The target is an LTD domain-containing protein from Syntrophomonadaceae: MSRKIVIKAISNSPGGKDPNFRLTDEWVCIKNEGTTTENMANWILLNRKPDNKHYYHFHFPARVGNRPMELKPGQSVYVITGHGEDAFVPGDESGPGQFFFYRNFDHFIWNEPGDKALLYSYNHPTVDKESFELVSSKVITE

The starting binder is an antibody Fv: VH: EVQLQQSGAELVRPGALVKLSCKASGFLLTLLYIHWVKQRPEQGLEWIGWISPQSGLIIYDPRFRGKASITADTSSNTAYLQLSSLTSEDAAVYYCATLNLILDEVDDYWGQGTTLTVSA VL: DIQMTQSPSSLFASLGGKVTITCKASQDIKDYLAWFQHKPGKGPRLLIHYASTLEPGIPSRFSGSGSGRDYSFSISNLEPEDIATYYCLQDRKYYTFGGGTKLEIK

Modelled complex:
């Protein structure tokens, strides 16, 4: 059985032009489509702007409240541009459990064609740059 | 456009504790990695550690564990370096910097430095 | 721990000339090497990262090269504003500066 953590979807408004599209409507959804639980502590989600000089990084924490950052098969993570409080919502009859992280930005970051989301795993608590592995990426075409 | 303003010079006694500050402007601290660097005149530059204020992750050079404590206060947009049990070897200029050399991201902003003098 | 050996520790050179500074790592650092310029009273300034990538706004007379454990930094057409101390920094595992090279121009 193998790891399959993927950037499943990005919710965005091209050019940031829709006046009804809120900062909390902009997000990246990451899903565990594999068969094993993955500890995502210290993993990095990067936004690479088309000019390559403007990154927005997000390090996954080791815990949300008392719950470790462990993404079980079928569970999802939403990394939301706008303001809110990080949480884990347990699964129920409607679906699997979900993690929610808020970047607390006051501007959109997934709004340019060519923006690239990059998800890196970090398997050990080290500073060795050779230990980062690209797990998934997604390019915004509009 | 990121600016890092460091606290003023410090004169302290051996065995004391000091806390140096590094206030960011132009960006939220949670968008930055903050590094601390020590410079002694004949010893060159030494990396002390870094903090990711967004995640709370702190990494120290092993030589500075137990000597240095790096913290950040996102409400004041300020990072801190605390040095304990001061000796003459701690007398140096201390810089804070945003060295985003993680993966292929590159930004390079430095504070003006804070001089620490240790005397009896 | 990755050790960095930088040579020479000091240099004298003529205006318009060329100088070369070397750094040797104790192990393979996979091109994770940066070069900094440091002038008194200011913070260091990044010139080159990833061994050879010149930072925006840095003149093309600055260059870097090397691989594995052995890296070089050169300044051609030396100008008076190039008087500084230069450092390499490995950033593969933690961060380690070389011992520095003080450049003087006569």
């Amino acid at each position: 059985m193998s790891r399959k953590i993927v950037i499943k979807a990005i919710s965005n408004s091209p050019g940031g032009k829709d006046p009804n599209f809120r900062l909390t409507d902009e997000w990246v959804c990451i899903k565990n489509e594999g068969t094993t639980t993955e500890n995502m502590a210290n993993w990095i989600l990067l936004n690479r702007k088309p000019d390559n000089k403007h990154y927005y990084h997000f390090h996954f924490p080791a815990r949300v409240g008392n719950r470790p950052m462990e993404l079980k098969p079928g569970q999802s993570v939403y990394v939301i541009t706008g303001h809110g409080e990080d949480a884990f919502v347990p699964g129920d009859e409607s679906g699997p459990g979900q993690f929610f992280f808020y970047r607390n930005f006051d501007h959109f970051i997934w709004n340019e064609p060519g923006d690239k989301a990059l998800l890196y795993s970090y398997n050990h608590p080290t500073v060795d740059k050779e230990s980062f592995e690209l797990v998934s990426s997604k390019v915004i075409t509009e | 456009e990121v600016q890092l303003q460091q606290s003023g010079a410090e004169l302290v006694r051996p065995g004391a504790l000091v806390k140096l500050s590094c206030k960011a402007s132009g960006f939220l601290l949670t968008l930055l990695y903050i590094h601390w660097v020590k410079q002694r005149p004949e010893q060159g530059l030494e990396w002390i550690g870094w903090i990711s204020p967004q995640s709370g992750l702190i990494i120290y050079d092993p030589r500075f564990r137990g000597k240095a404590s790096i913290t950040a206060d996102t409400s004041s947009n300020t990072a801190y370096l605390q040095l304990s049990s001061l000796t003459s070897e701690d007398a140096a200029v201390y810089y804070c910097a945003t060295l985003n050399l993680i993966l292929d991201e590159v930004d390079d902003y430095w504070g003006q430095g804070t001089t620490l003098t240790v005397s009896a | 721990d990755i050790q960095m050996t930088q040579s020479p520790s000091s240099l004298f050179a003529s205006l318009g000339g060329k100088v070369t500074i070397t750094c040797k790592a104790s192990q393979d650092i996979k091109d994770y090497l940066a070069w900094f310029q440091h002038k008194p009273g200011k913070g260091p300034r990044l010139l080159i990262h990833y061994a050879s990538t010149l930072e925006p706004g840095i003149p093309s007379r600055f260059s870097g090269s090397g691989s594995g454990r052995d890296y070089s930094f050169s300044i051609s057409n030396l100008e008076p504003e190039d008087i500084a101390t230069y450092y390499c920094l490995q950033d593969r595992k933690y961060y380690t500066f070389g011992g520095g090279t003080k450049l003087e121009i006569k």

The site spans a target strand running from Y55 to F60 and a charged stretch, V127 to E130. The heavy chain meets the strand and nearby L46, R48 and F105, while the light chain gathers around the charged stretch. Antibody residues carry H: or L: and are numbered sequentially along each chain; unprefixed residues are the target's. All structures and binding outcomes are computational estimates, and none has been measured. Each step mutates the template, the best design so far.

The first step pairs H:Y33F with H:L101F. The tyrosine lies against H57 and H59 and hydrogen-bonds to H59, while the leucine's backbone bonds to K129. Predicted affinity falls sharply. H:F101 keeps the backbone bond, but H:F33 touches only H57. The missing hydroxyl is a plausible cause, though the pairing leaves that open.

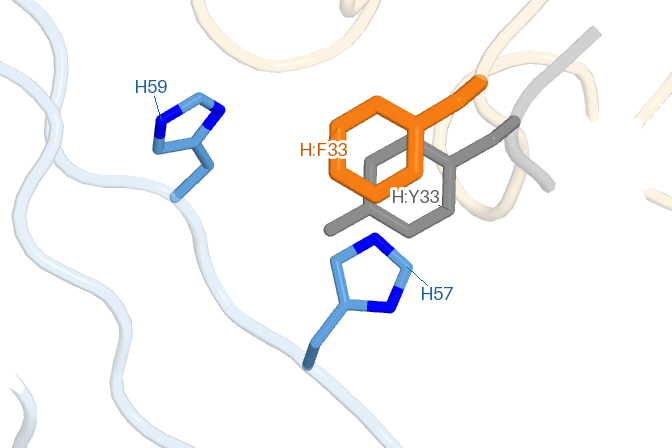
H:Y33F beside H57 and H59, with the old side chain gray, the new one orange and target residues blue. In every panel, a dashed line is a polar contact in that particular model; the discussion ignores those that don't recur across predictions.

Step two combines H:L57V, at a residue that grazes N42, with L:K30R, at one resting on E130. The variant is predicted to bind worse. The valine still only grazes N42, the arginine gains a salt bridge to E130, and H:I102 reaches F132, so the contacts do not explain the decline.

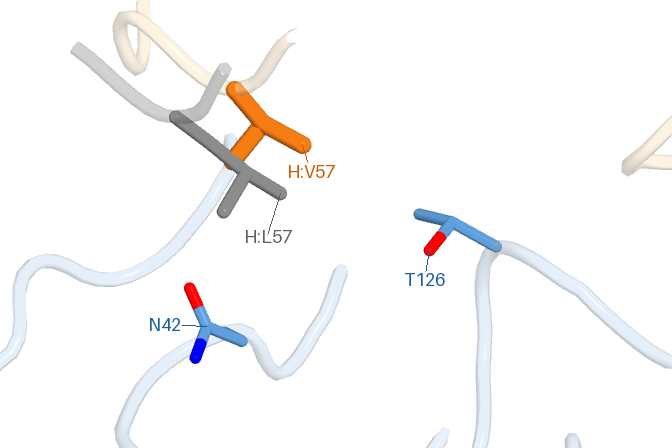
H:L57V with N42 and T126.

Next come H:L103I and L:R92T. The leucine sits on L46 and Y120; the arginine forms a salt bridge with D128 and a backbone hydrogen bond with K129. The pair is predicted to be severely damaging. No reliable pose emerges, so lost charge and altered branching both remain suspects.

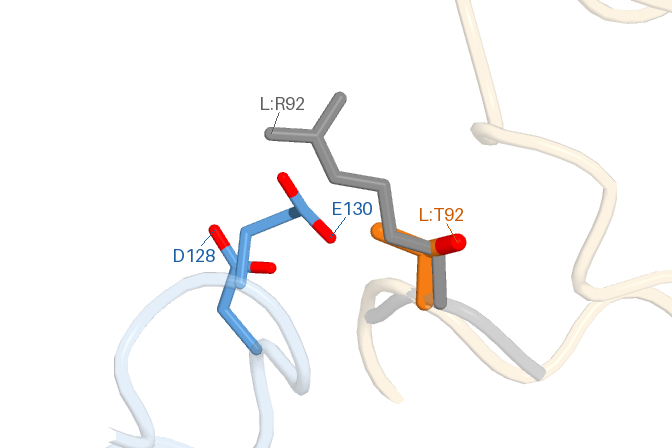
L:R92T near D128 and E130, with the variant laid onto the template's pose.

H:Y33K and L:R92K put lysines in place of the tyrosine bonded to H59 and the arginine paired with D128. By the model, this design is far less likely to bind. Its placement is uncertain, and we can say only that keeping the charge at L:92 is not enough in this combination.

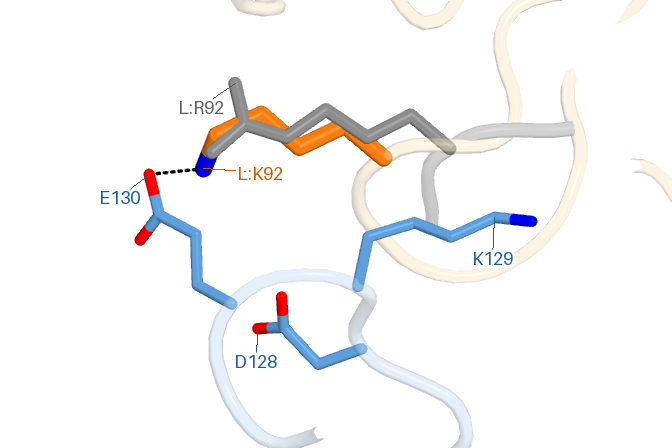
L:R92K with D128, K129 and E130.

Step five makes H:S55D, where serine touches H59, and H:D104I, where aspartate forms a salt bridge with R48. Predicted affinity drops. H:D55 adds a hydrogen bond to H59, but H:I104 finds no lasting partner and L:D91 loses its backbone bond to K129. The losses may outweigh the new bond.

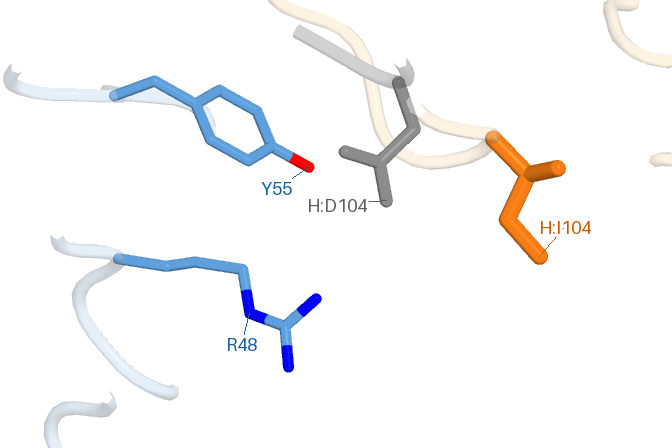
H:D104I with R48 and Y55.

H:Y33F, removing the hydroxyl that bonds to H59, now accompanies H:I102F, at a residue that only brushes I44 and K129. The design is predicted to bind worse. H:F102 settles against I44, K129 and F132, H:S52 bonds to H59, and the H:L31 backbone bonds to H57. H:F33 touches only H59, and the gains apparently fail to cover the loss.

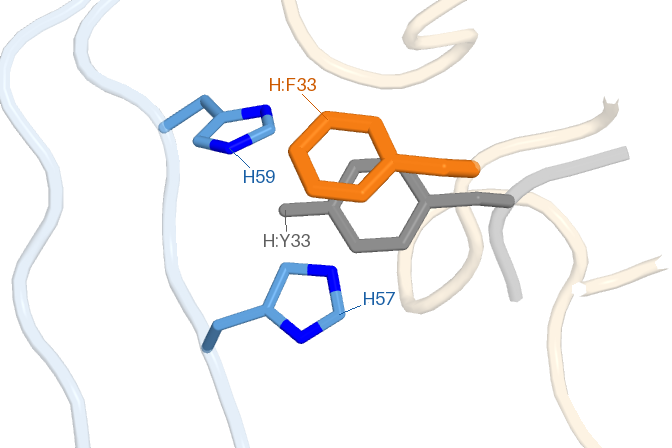
H:Y33F with H57 and H59.

Step seven joins H:L103M to L:D91W. The leucine contacts L46 and Y120, and the aspartate holds K129 through packing, a salt bridge and a backbone bond. Predicted affinity falls steeply. The model cannot place the antibody with confidence; tryptophan may be too bulky here, but the methionine could also be responsible.

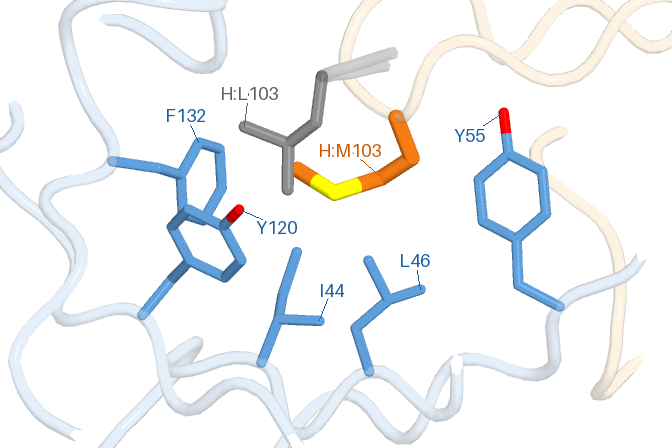
H:L103M amid I44, L46, Y55, Y120 and F132.

H:T30Y and H:S52N enlarge two residues that barely reach H57 and H59, respectively. Together they are predicted to be highly damaging. There is no dependable pose to inspect, though crowding beside the histidines is one possibility.

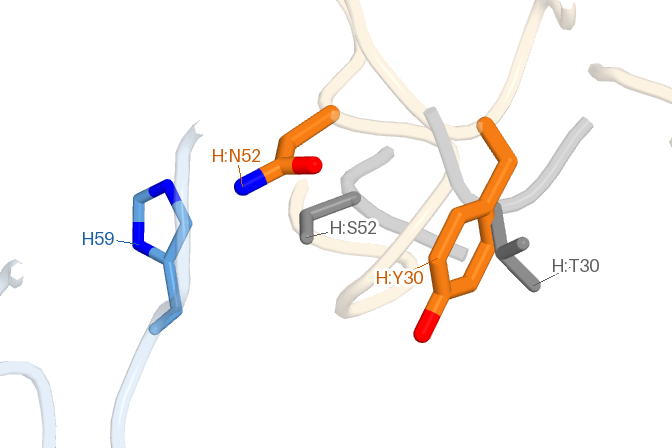
H:T30Y and H:S52N shown with H59.

Step nine removes two acids from CDR-H3: H:D104T replaces the partner of R48, and H:E105P a residue lying on Y55. The pair is predicted to be tolerated, with essentially no change, and the template stays. Neither new residue holds a steady contact, L:D91 stops packing against K129, and H:I102 gains F132. The R48 salt bridge therefore looks dispensable, which weakens it as an explanation for step five.

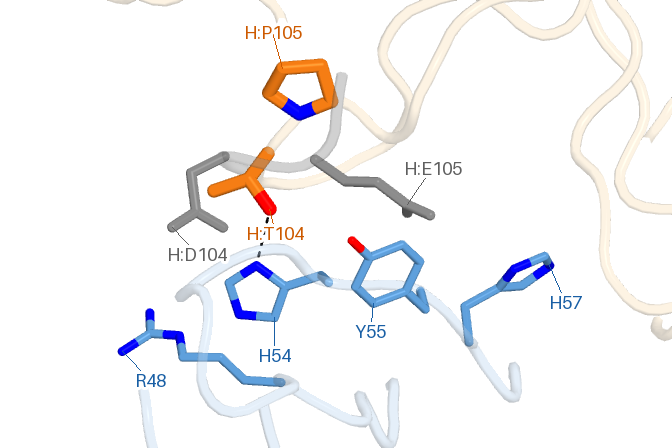
H:D104T and H:E105P with R48, H54, Y55 and H57.

L:R92Y alone replaces the arginine that pairs with D128 and bonds to the K129 backbone. The variant is less likely to bind, by the model. Tyrosine keeps the backbone bond, leans on K129 and E130, and hydrogen-bonds to E130. However, the D128 salt bridge goes, along with the L:K30 contact and L:Y32 bond to E130 and the bridge from H:D104 to R48. A neutral ring seems a poor substitute for a cation among these acids.

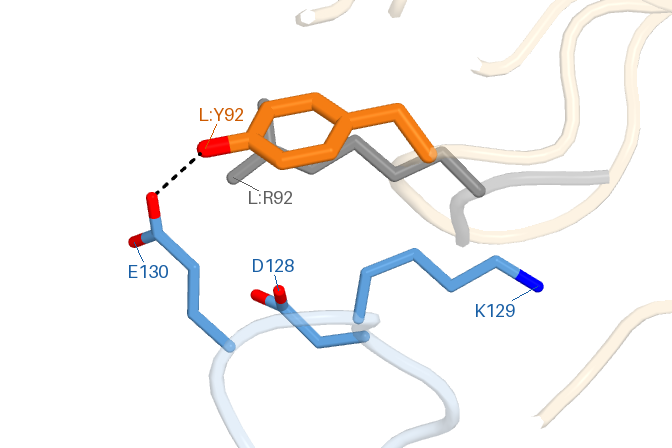
L:R92Y with D128, K129 and E130.

Step eleven tests H:Y33F by itself, at the tyrosine that touches both histidines and bonds to H59. It is predicted to bind much worse. The ring still contacts H57 and H59, while H:S52 gains a bond to H59 and H:I102 meets F132. With packing preserved, the hydroxyl appears to be what matters in this pose.

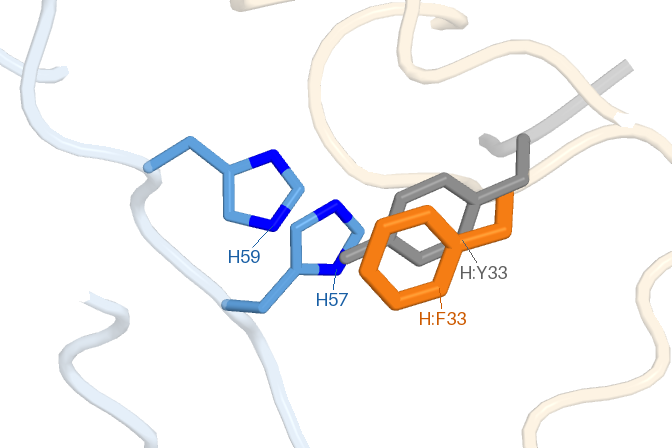
H:Y33F between H57 and H59.

H:L57S shrinks the CDR-H2 leucine that skims N42. Predicted affinity rises, and this variant becomes the template. The serine hydrogen-bonds to N42 and touches H59, while H:W50 reaches H59 and H:S55 reaches P61; H:D104 loses its R48 bridge. A small polar side chain probably suits these polar neighbours and lets the loop sit closer.

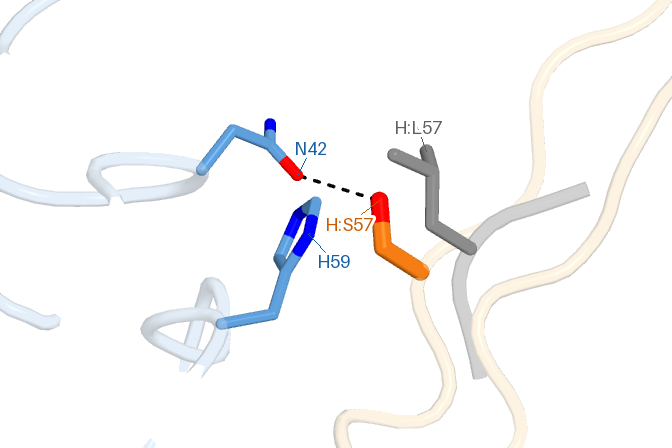
H:L57S with N42 and H59.

On that template, H:L31N changes a leucine now only brushing Y56 and H57, and H:S57D replaces the serine that bonds to N42 and touches H59. The combination is predicted to be damaging. H:N31 contacts F105 and the R48 bridge returns, but H:D57 scarcely reaches N42 or H59. Losing the serine's contacts may be the cost, although neither mutation is isolated.

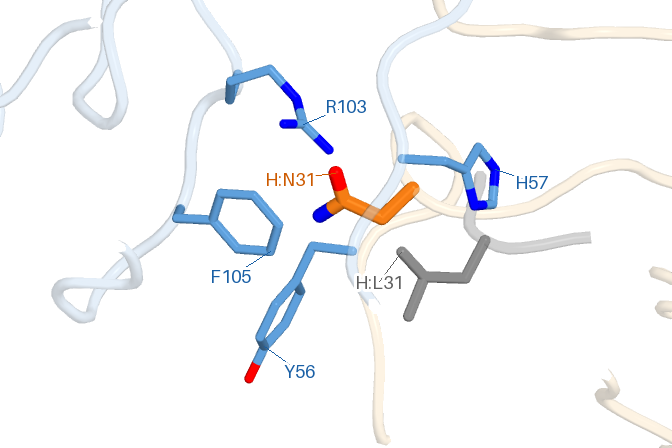
H:L31N with Y56, H57, R103 and F105.

Step fourteen is L:R92H, at the arginine that bridges to D128, bonds to the K129 backbone and now also touches E130. Predicted affinity falls a long way. Histidine retains the latter two contacts but loses the salt bridge, and L:Y32 lets go of E130 as L:K30 forms a bridge to it. As with tyrosine, a largely uncharged ring seems inadequate here.

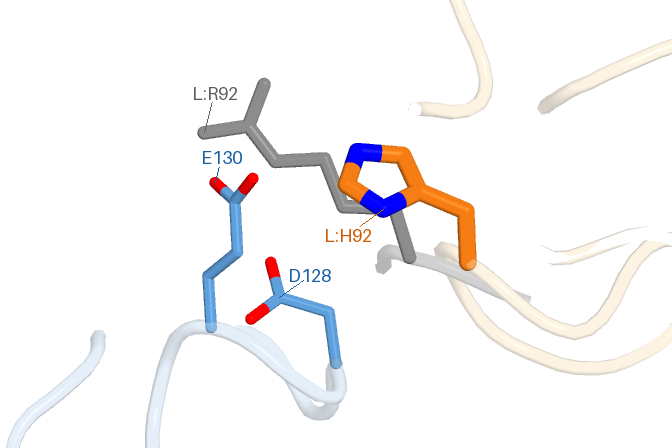
L:R92H with D128 and E130.

H:L31N, at the leucine brushing Y56 and H57, is next paired with L:D91Y, at the aspartate holding K129. The design is predicted to bind better, and both mutations enter the template. H:N31 packs against Y56 and F105 and makes a backbone-to-backbone bond with H57, while L:Y91 hardly touches K129. The interface shifts: H:L28 meets F105, H:L32 meets H57, and H:W50 leaves H59. H:Y33 trades H57 for I44 and loses its hydrogen bond to H59. Closer seating of CDR-H1 along the strand may explain the gain, but neither mutation can claim it alone.

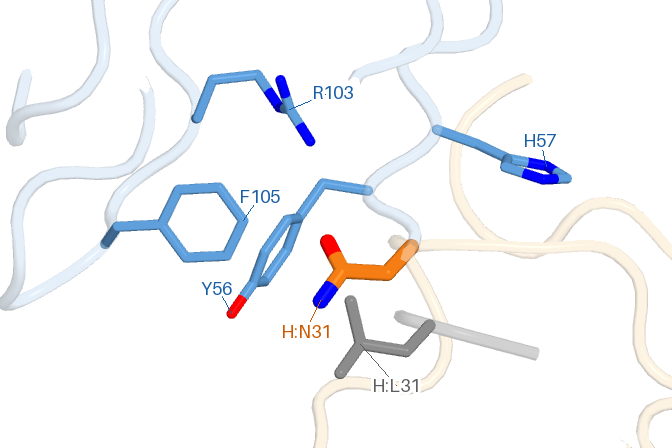
H:L31N with Y56, H57, R103 and F105.

Step sixteen applies H:Y33F to this template, where the tyrosine rests on I44 and H59. Predicted affinity is essentially unchanged, so the tyrosine stays. Phenylalanine keeps both contacts, and H:S55 gains a bond to N42. The hydroxyl presumably matters little once it no longer bonds to H59, showing how a mutation's cost can depend on the pose.

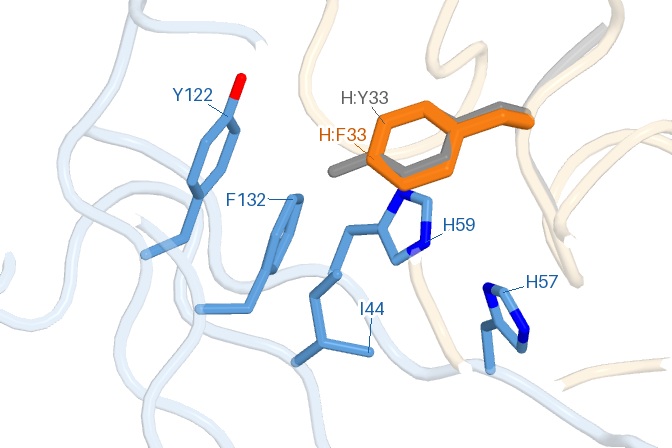
H:Y33F with I44, H57, H59, Y122 and F132.

The best design carries H:L31N, H:L57S and L:D91Y, has a confidently modelled interface, and is predicted to bind far better than the start: VH: EVQLQQSGAELVRPGALVKLSCKASGFLLTNLYIHWVKQRPEQGLEWIGWISPQSGSIIYDPRFRGKASITADTSSNTAYLQLSSLTSEDAAVYYCATLNLILDEVDDYWGQGTTLTVSA VL: DIQMTQSPSSLFASLGGKVTITCKASQDIKDYLAWFQHKPGKGPRLLIHYASTLEPGIPSRFSGSGSGRDYSFSISNLEPEDIATYYCLQYRKYYTFGGGTKLEIK

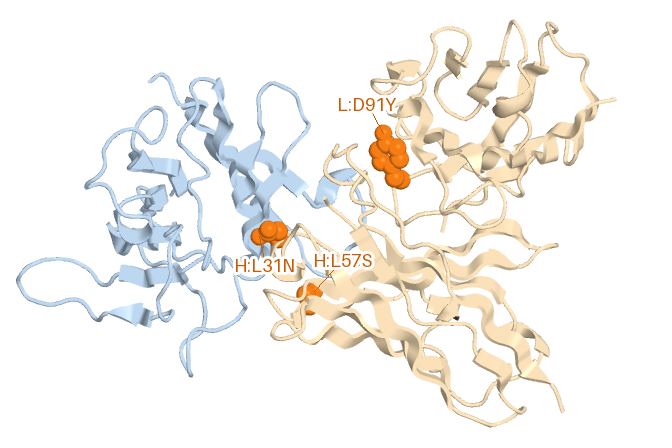
The whole final complex, with the target pale blue, the binder pale orange and side chains that differ from the start as orange spheres.

The predictions favor a binder that holds both the strand and the charged stretch. Along the strand, H:N31 bonds to the H57 backbone, and H:S52 and H:Q54 hydrogen-bond to H59. H:57 does best as a small, neutral, polar serine, which ends up bonded to H124. H:33 favors an aromatic ring, with a hydroxyl whenever the pose lets it bond to H59. Nonpolar H:W50, H:I59, H:I102 and H:L103 between them cover I44, V127 and F132, though their individual contributions are untested.

At the charged stretch, the predictions favor arginine at L:92, which finally bonds to the K129 backbone and joins L:K30 in salt bridges to E130, while H:D104 pairs with K129. They argue against neutral rings at L:92, and more tentatively against an acid at H:57 or enlarging H:30 and H:52 together. The original salt bridges from H:D104 to R48 and from L:D91 to K129 need not be preserved.